Engineer: The target is a tail assembly chaperone from Solirubrobacter.

Target sequence: MSYDLHGFRVPPGVTVEEYYEDEAREEELIADDRPPTAVERAEMERLAAAVLAHDPTLERFDGKDHIELTSKDAIQVSLFKQEAGITVPYWYEGDKAHDVLIEMYELAELITRESGLSFYDPQSGEEVSGPSATDAYASGVQATQAIAAKYAADPPPAPPKKRGWLSKLTRRD

Starting minibinder: GKLSEEEAMVTLWKGFFLVARKLGGTRKSLMAVQKLLAEKEKEANFRERFAASASRITKDSTDEEIIAIAQEFLNQ

A model of the two together, with the target as the first chain:
């Protein structure tokens, strides 16, 4: 299980939640094989540089069409041609889990500021960079703790949730 | 050299990106590996089994050794 934040280029007139929940968009995203254009590649490089300037300890790993930046705490930032993802595994507890989520929200806000992508937190059901960002963070911490407590007491197969961008590709079905 | 449990787990976590890069290095290969990992995350004792696989990683482990451990974990 992982905590996921999803950054999208959201069309005008649509909320990030509506965009995230659109199953046709999800299918198109999964099927999209087009490599980044030169302009898209340059933007991905600029964003990676901005993220590394914020936290120079991140380790960069390049794919052919995306950039991965990974922290010592297993926070992974994925930069794609028109999207971004931030994910961390659910193995932290207590103060460390809190610190990790703070850092994830800081990374999301940085990427939003630098790129105009809008981030959605499907665990809290709220946009990360909206007027309720502080409340979304508090809700995300509570949801992580509730999920961890549930799995410790009775570890079930994960139910279908509104999928994170990275976890949408990892659906059980 | 030895790694702490946490350092070893983080290294294995990064190893799945290395597997994806070996399989093609595209967004699709990354998504495929992450899909397999997410199925493993649903399994009982995931964290315990993940830590056990990660315990084979040392400070001297090469990328190829880490890839092999990550691939084995996905195939269990």

Analyst: Nothing here has been made or measured, so every structure and binding effect is a prediction.

Engineer: Is the W13I/Q34F variant predicted to strengthen or weaken binding?

Analyst: Predicted to weaken it greatly, leaving no reliable pose. The binder's Trp13 lies against target Ala74, Gln76, Pro89 and Trp91, hydrogen-bonding to the first two. Isoleucine has neither its broad ring nor its side-chain donor. Binder Gln34 has no stable contact, so I suspect the lost tryptophan, though the edits aren't separated.

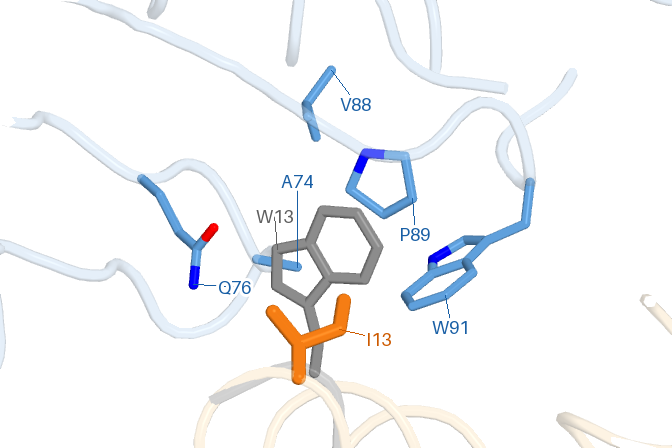
W13I laid onto the parent's pose near target Ala74, Gln76, Pro89 and Trp91, with the old side chain gray, the new one orange and target residues blue. The close-ups each come from a single predicted structure, whose polar contacts are dashed; the text follows the consensus of the predictions, so the two can differ.

Engineer: Does L30P/R47W bind better or worse than the parent?

Analyst: Far worse, the prediction says, with no dependable pose. The binder's Leu30 rests on target His66 and Phe80, while its Arg47 only grazes target Trp91. Proline lacks a backbone NH, so it may disrupt helix 2 as well as that packing.

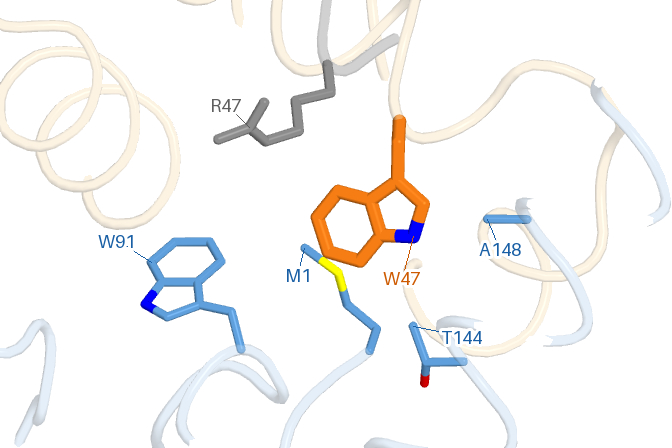
R47W near target Met1, Trp91, Thr144 and Ala148.

Engineer: What's your best estimate for Q34H/A38S?

Analyst: It strengthens binding, by this estimate, and becomes the parent. Neither original helix 2 residue holds a contact, but the new His34 hydrogen-bonds to target Asp4; Ser38 makes no lasting contact. The pose also shifts. Binder Lys14 gains target Ala74 and a hydrogen bond to Ser71's backbone, and binder Arg21 reaches target Phe61. Meanwhile the binder's Val10 loosens and its Trp13 loses the bond to target Ala74. Either the new bonds or the repositioning could matter.

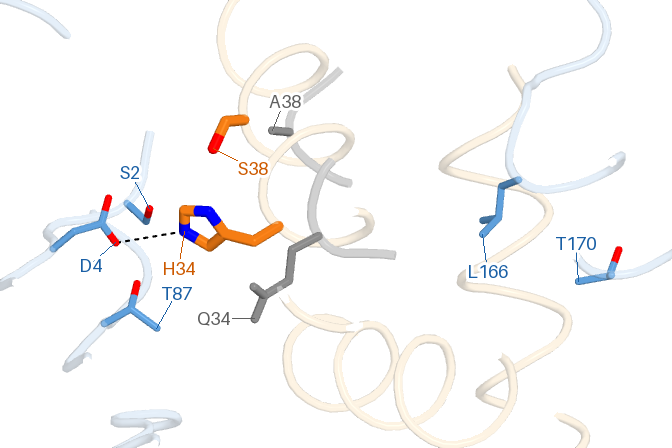
Q34H/A38S with target Ser2, Asp4 and Thr87.

Engineer: Weaker or stronger with K28S/R47A?

Analyst: Weaker, as modelled. The binder's Lys28 forms a salt bridge with target Asp33, which short, neutral serine hardly reaches. In a shifted pose, binder Ala47 meets target Tyr151 and binder Phe46 meets target Met1, but these apparently don't replace the charge pair.

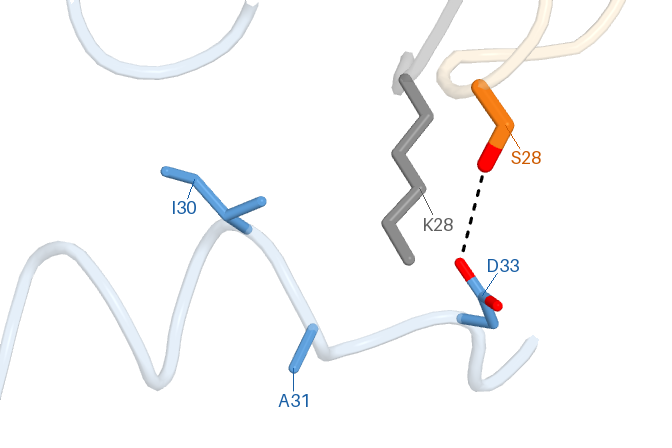
K28S beside target Ile30, Ala31 and Asp33.

Engineer: Is F50S/L74S predicted to strengthen or weaken binding?

Analyst: Predicted to weaken it sharply. The binder's Phe50, on helix 3, packs against target Trp91, and serine loses that contact. Binder position 74 has no persistent target contact either way, but replacing two large hydrophobic residues with serine could also loosen the fold.

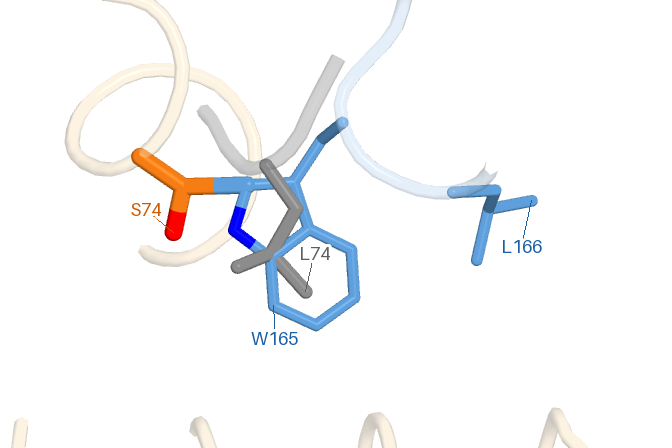
L74S near target Trp165 and Leu166.

Engineer: Does V10I/A44G leave binding better or worse?

Analyst: Better in the prediction, so both edits carry forward. Like valine, the binder's Ile10 only brushes target residues 72 to 74, Trp91 and Tyr92. Its Gly44, in a loop, gives up alanine's faint touch on target Pro156. These contacts don't explain the gain.

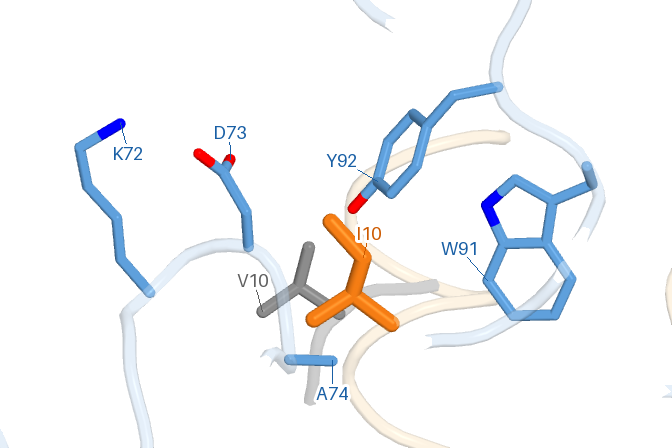
V10I near target Lys72, Asp73, Ala74, Trp91 and Tyr92.

Engineer: Would you estimate that R27K/S38H strengthens, weakens or preserves binding?

Analyst: Preserves it, by this estimate, and the parent stays. At binder position 27, lysine keeps arginine's salt bridge to target Glu83, packing on Phe80 and backbone bond to Asp65, losing the bond to Leu29's backbone. Binder Thr26 gains target Asp65, and binder His38 finds no regular partner. Either long, positive side chain seems to suit position 27.

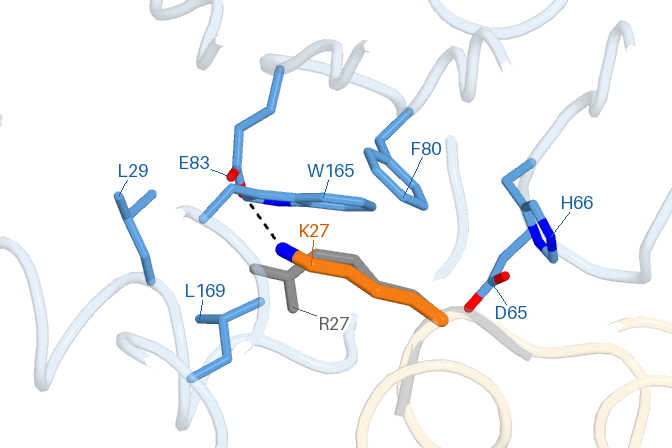
R27K among target Leu29, Asp65, Phe80 and Glu83.

Engineer: Weaker or stronger with F17Y/S29T?

Analyst: Predicted stronger, and this is the new parent. The binder's Tyr17 lies against target Gln76, as phenylalanine does. Its hydroxyl may suit that polar neighborhood, but no new hydrogen bond appears. Binder position 29 stays without a firm contact, and binder Met31 loses target Leu166, so the cause is unclear.

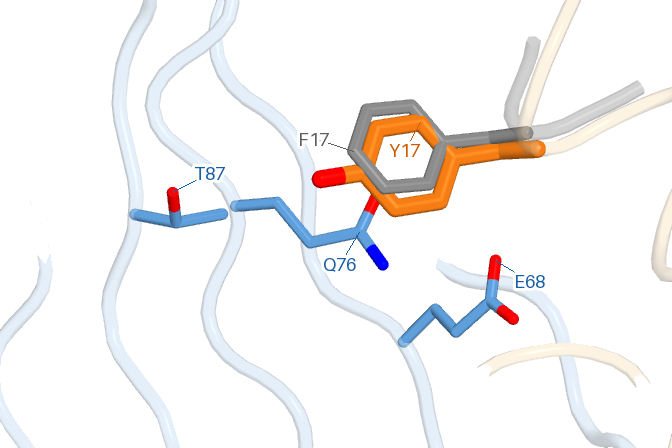
F17Y near target Glu68, Gln76 and Thr87.

Engineer: Is L36Q/N45F predicted to strengthen or weaken binding?

Analyst: Predicted to weaken it considerably. Neither binder position holds onto the target before or after, yet the pose moves. Binder Lys14 loses target Ser71 and Ala74, while binder Trp13 leaves target Met1 and bonds to Ala74 and Gln76. Polar glutamine might disturb packing within the binder around helix 2.

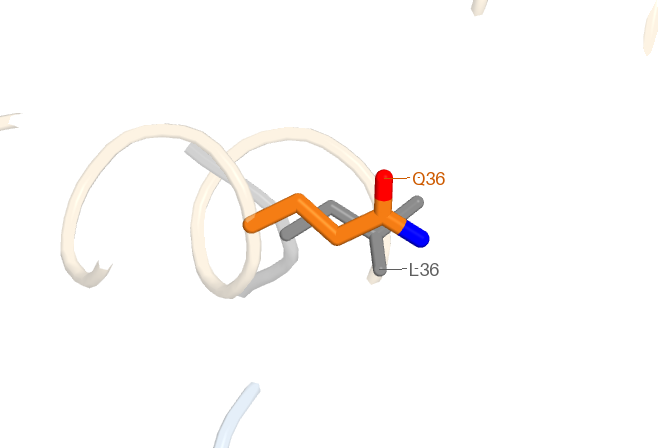
L36Q, with no target residue close enough to draw.

Engineer: Better or worse than the parent with N45F/Q71E?

Analyst: Neither; predicted binding looks about equal, so the parent stands. The pose shifts and two uninvolved binder positions gain packing, Phe45 on target Pro156 and Glu71 on target Leu166, without evident benefit. Since N45F is tolerated here, L36Q is the likelier cause of the previous loss.

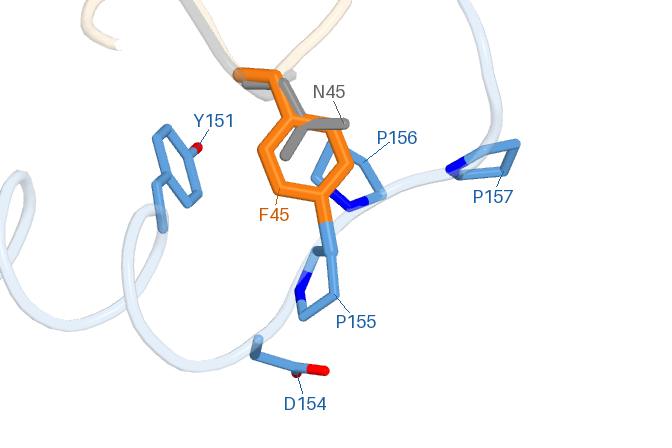
N45F, with the parent laid onto the new pose, near target Tyr151, Pro155 and Pro156.

Engineer: What's your estimate for K28I/E41P?

Analyst: It weakens binding severely, by this estimate, and no credible pose emerges. Isoleucine cannot replace binder Lys28's salt bridge to target Asp33. Proline removes binder Glu41, which packs on target Met1 and hydrogen-bonds to its backbone, and it may distort helix 2. Either edit could be responsible.

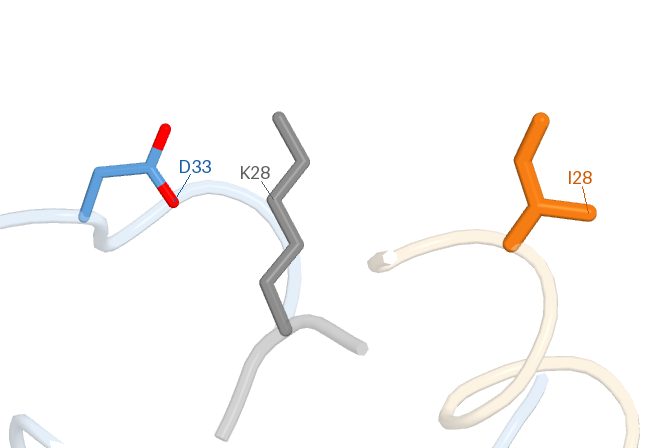
K28I laid onto the parent's pose beside target Asp33.

Engineer: Weaker or stronger with R21H/E39F?

Analyst: Much weaker, as computed. The binder's Arg21 lies on target Phe61 and pairs with Glu68. Histidine, shorter and mostly neutral, keeps the packing but loses the salt bridge. Binder position 39 has no settled contact in either form. The pose also slides, with binder Lys14 trading target Ser71 and Ala74 for Glu59.

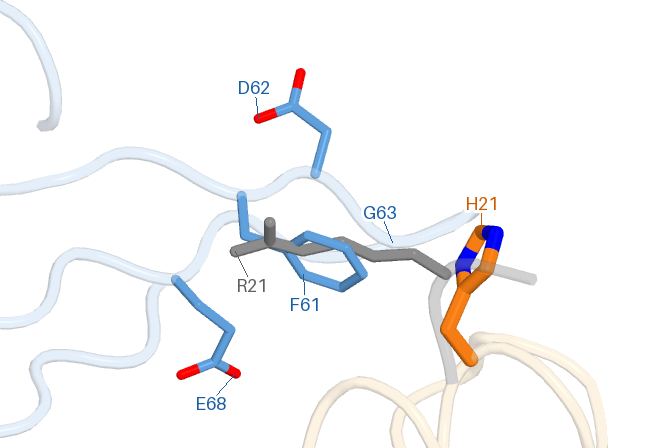
R21H near target Phe61, Gly63 and Glu68.

Engineer: Is G24V/K42E predicted to strengthen or weaken binding?

Analyst: Predicted to weaken it markedly, though the local contacts say little. Binder position 24 skims target Lys64 either way, and binder Glu42 gains only a light touch on target Pro156. Valine may strain a loop shaped around glycine, and the charge reversal may be unwelcome on an acidic target. Binder Lys14 again leaves target Ser71 as the pose shifts.

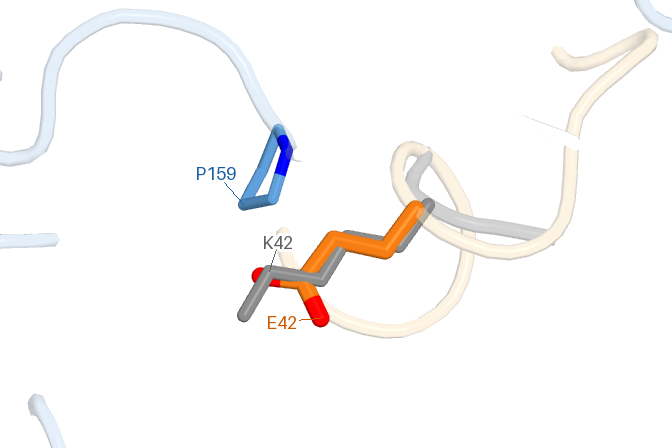
K42E, with the parent laid onto the new pose, near target Pro159.

Engineer: Does I10L/F46M bind better or worse?

Analyst: Far worse, in the model. The binder's Leu10 packs on target Lys72 and Ala74, which isoleucine only grazes, but its Met46 nearly loses phenylalanine's contact with target Met1. The pose changes too. Leucine may push helix 1 out of place, or the missing ring may matter; closer contact alone guarantees nothing.

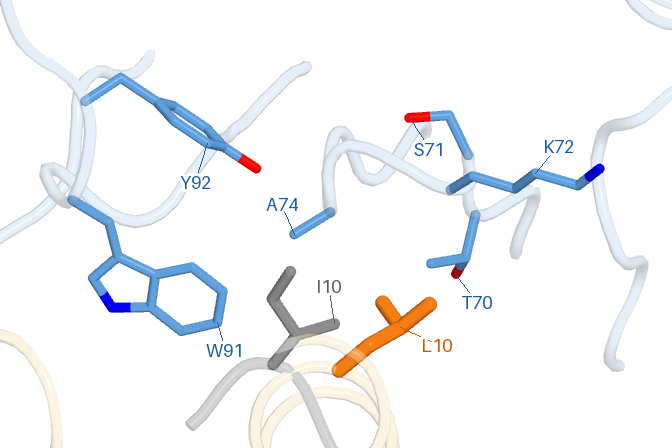
I10L near target Lys72, Ala74, Trp91 and Tyr92.

Engineer: And your estimate for R21E/K35Q?

Analyst: It weakens binding, by this estimate. The binder's Glu21 packs on target Phe61 and Gly63 and bonds to Lys64's backbone, but cannot pair with the like-charged Glu68. Binder Gln35 keeps lysine's contact with target Thr170. The pose shifts, and binder Lys14 loses target Ser71 once more. Both replacements of Arg21 forfeit its salt bridge, which suggests that charge matters.

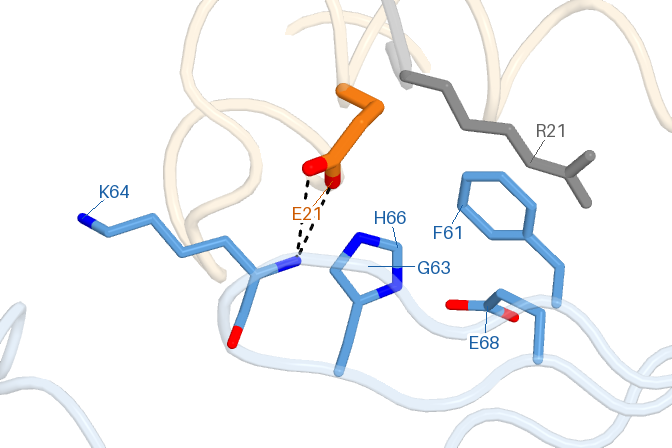
R21E near target Phe61, Gly63, Lys64 and Glu68.

Engineer: Which design is best overall?

Analyst: The one carrying V10I/F17Y/S29T/Q34H/A38S/A44G. It is predicted to bind far better than the start, with a confidently modelled interface.

Final sequence: GKLSEEEAMITLWKGFYLVARKLGGTRKTLMAVHKLLSEKEKEGNFRERFAASASRITKDSTDEEIIAIAQEFLNQ

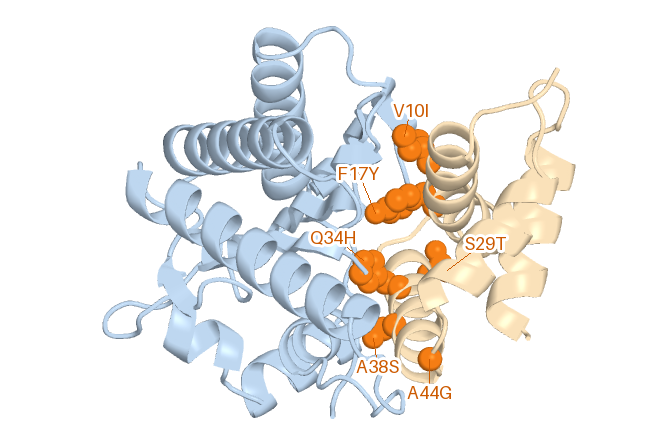
The final complex, with the target pale blue, the binder pale orange and side chains that differ from the start as orange spheres.

Engineer: What does this target want from a binder?

Analyst: The predictions favor aromatic packing combined with positive charges. The binder's Trp13 and Phe50, joined by Met9, cover target Trp91. Its Trp13, Phe46 and Glu41 meet target Met1, its Tyr17 meets Gln76, and its Leu30 and Met31 rest on Phe80. Long, positive side chains at binder positions 21, 27 and 28 pair with target Glu68, Glu83 and Asp33, respectively. The favored pose has binder Lys14 bonded to target Ser71's backbone.

The improved designs also carry isoleucine at 10 and histidine at 34, although His34's bond to target Asp4 is not among the final contacts. Since edits come in pairs, individual credit stays uncertain. The predictions argue against shrinking those aromatics, removing those positive charges, putting proline in helix 2, or assuming that binder residues with little target contact, such as Gly24 and Leu36, are free to change.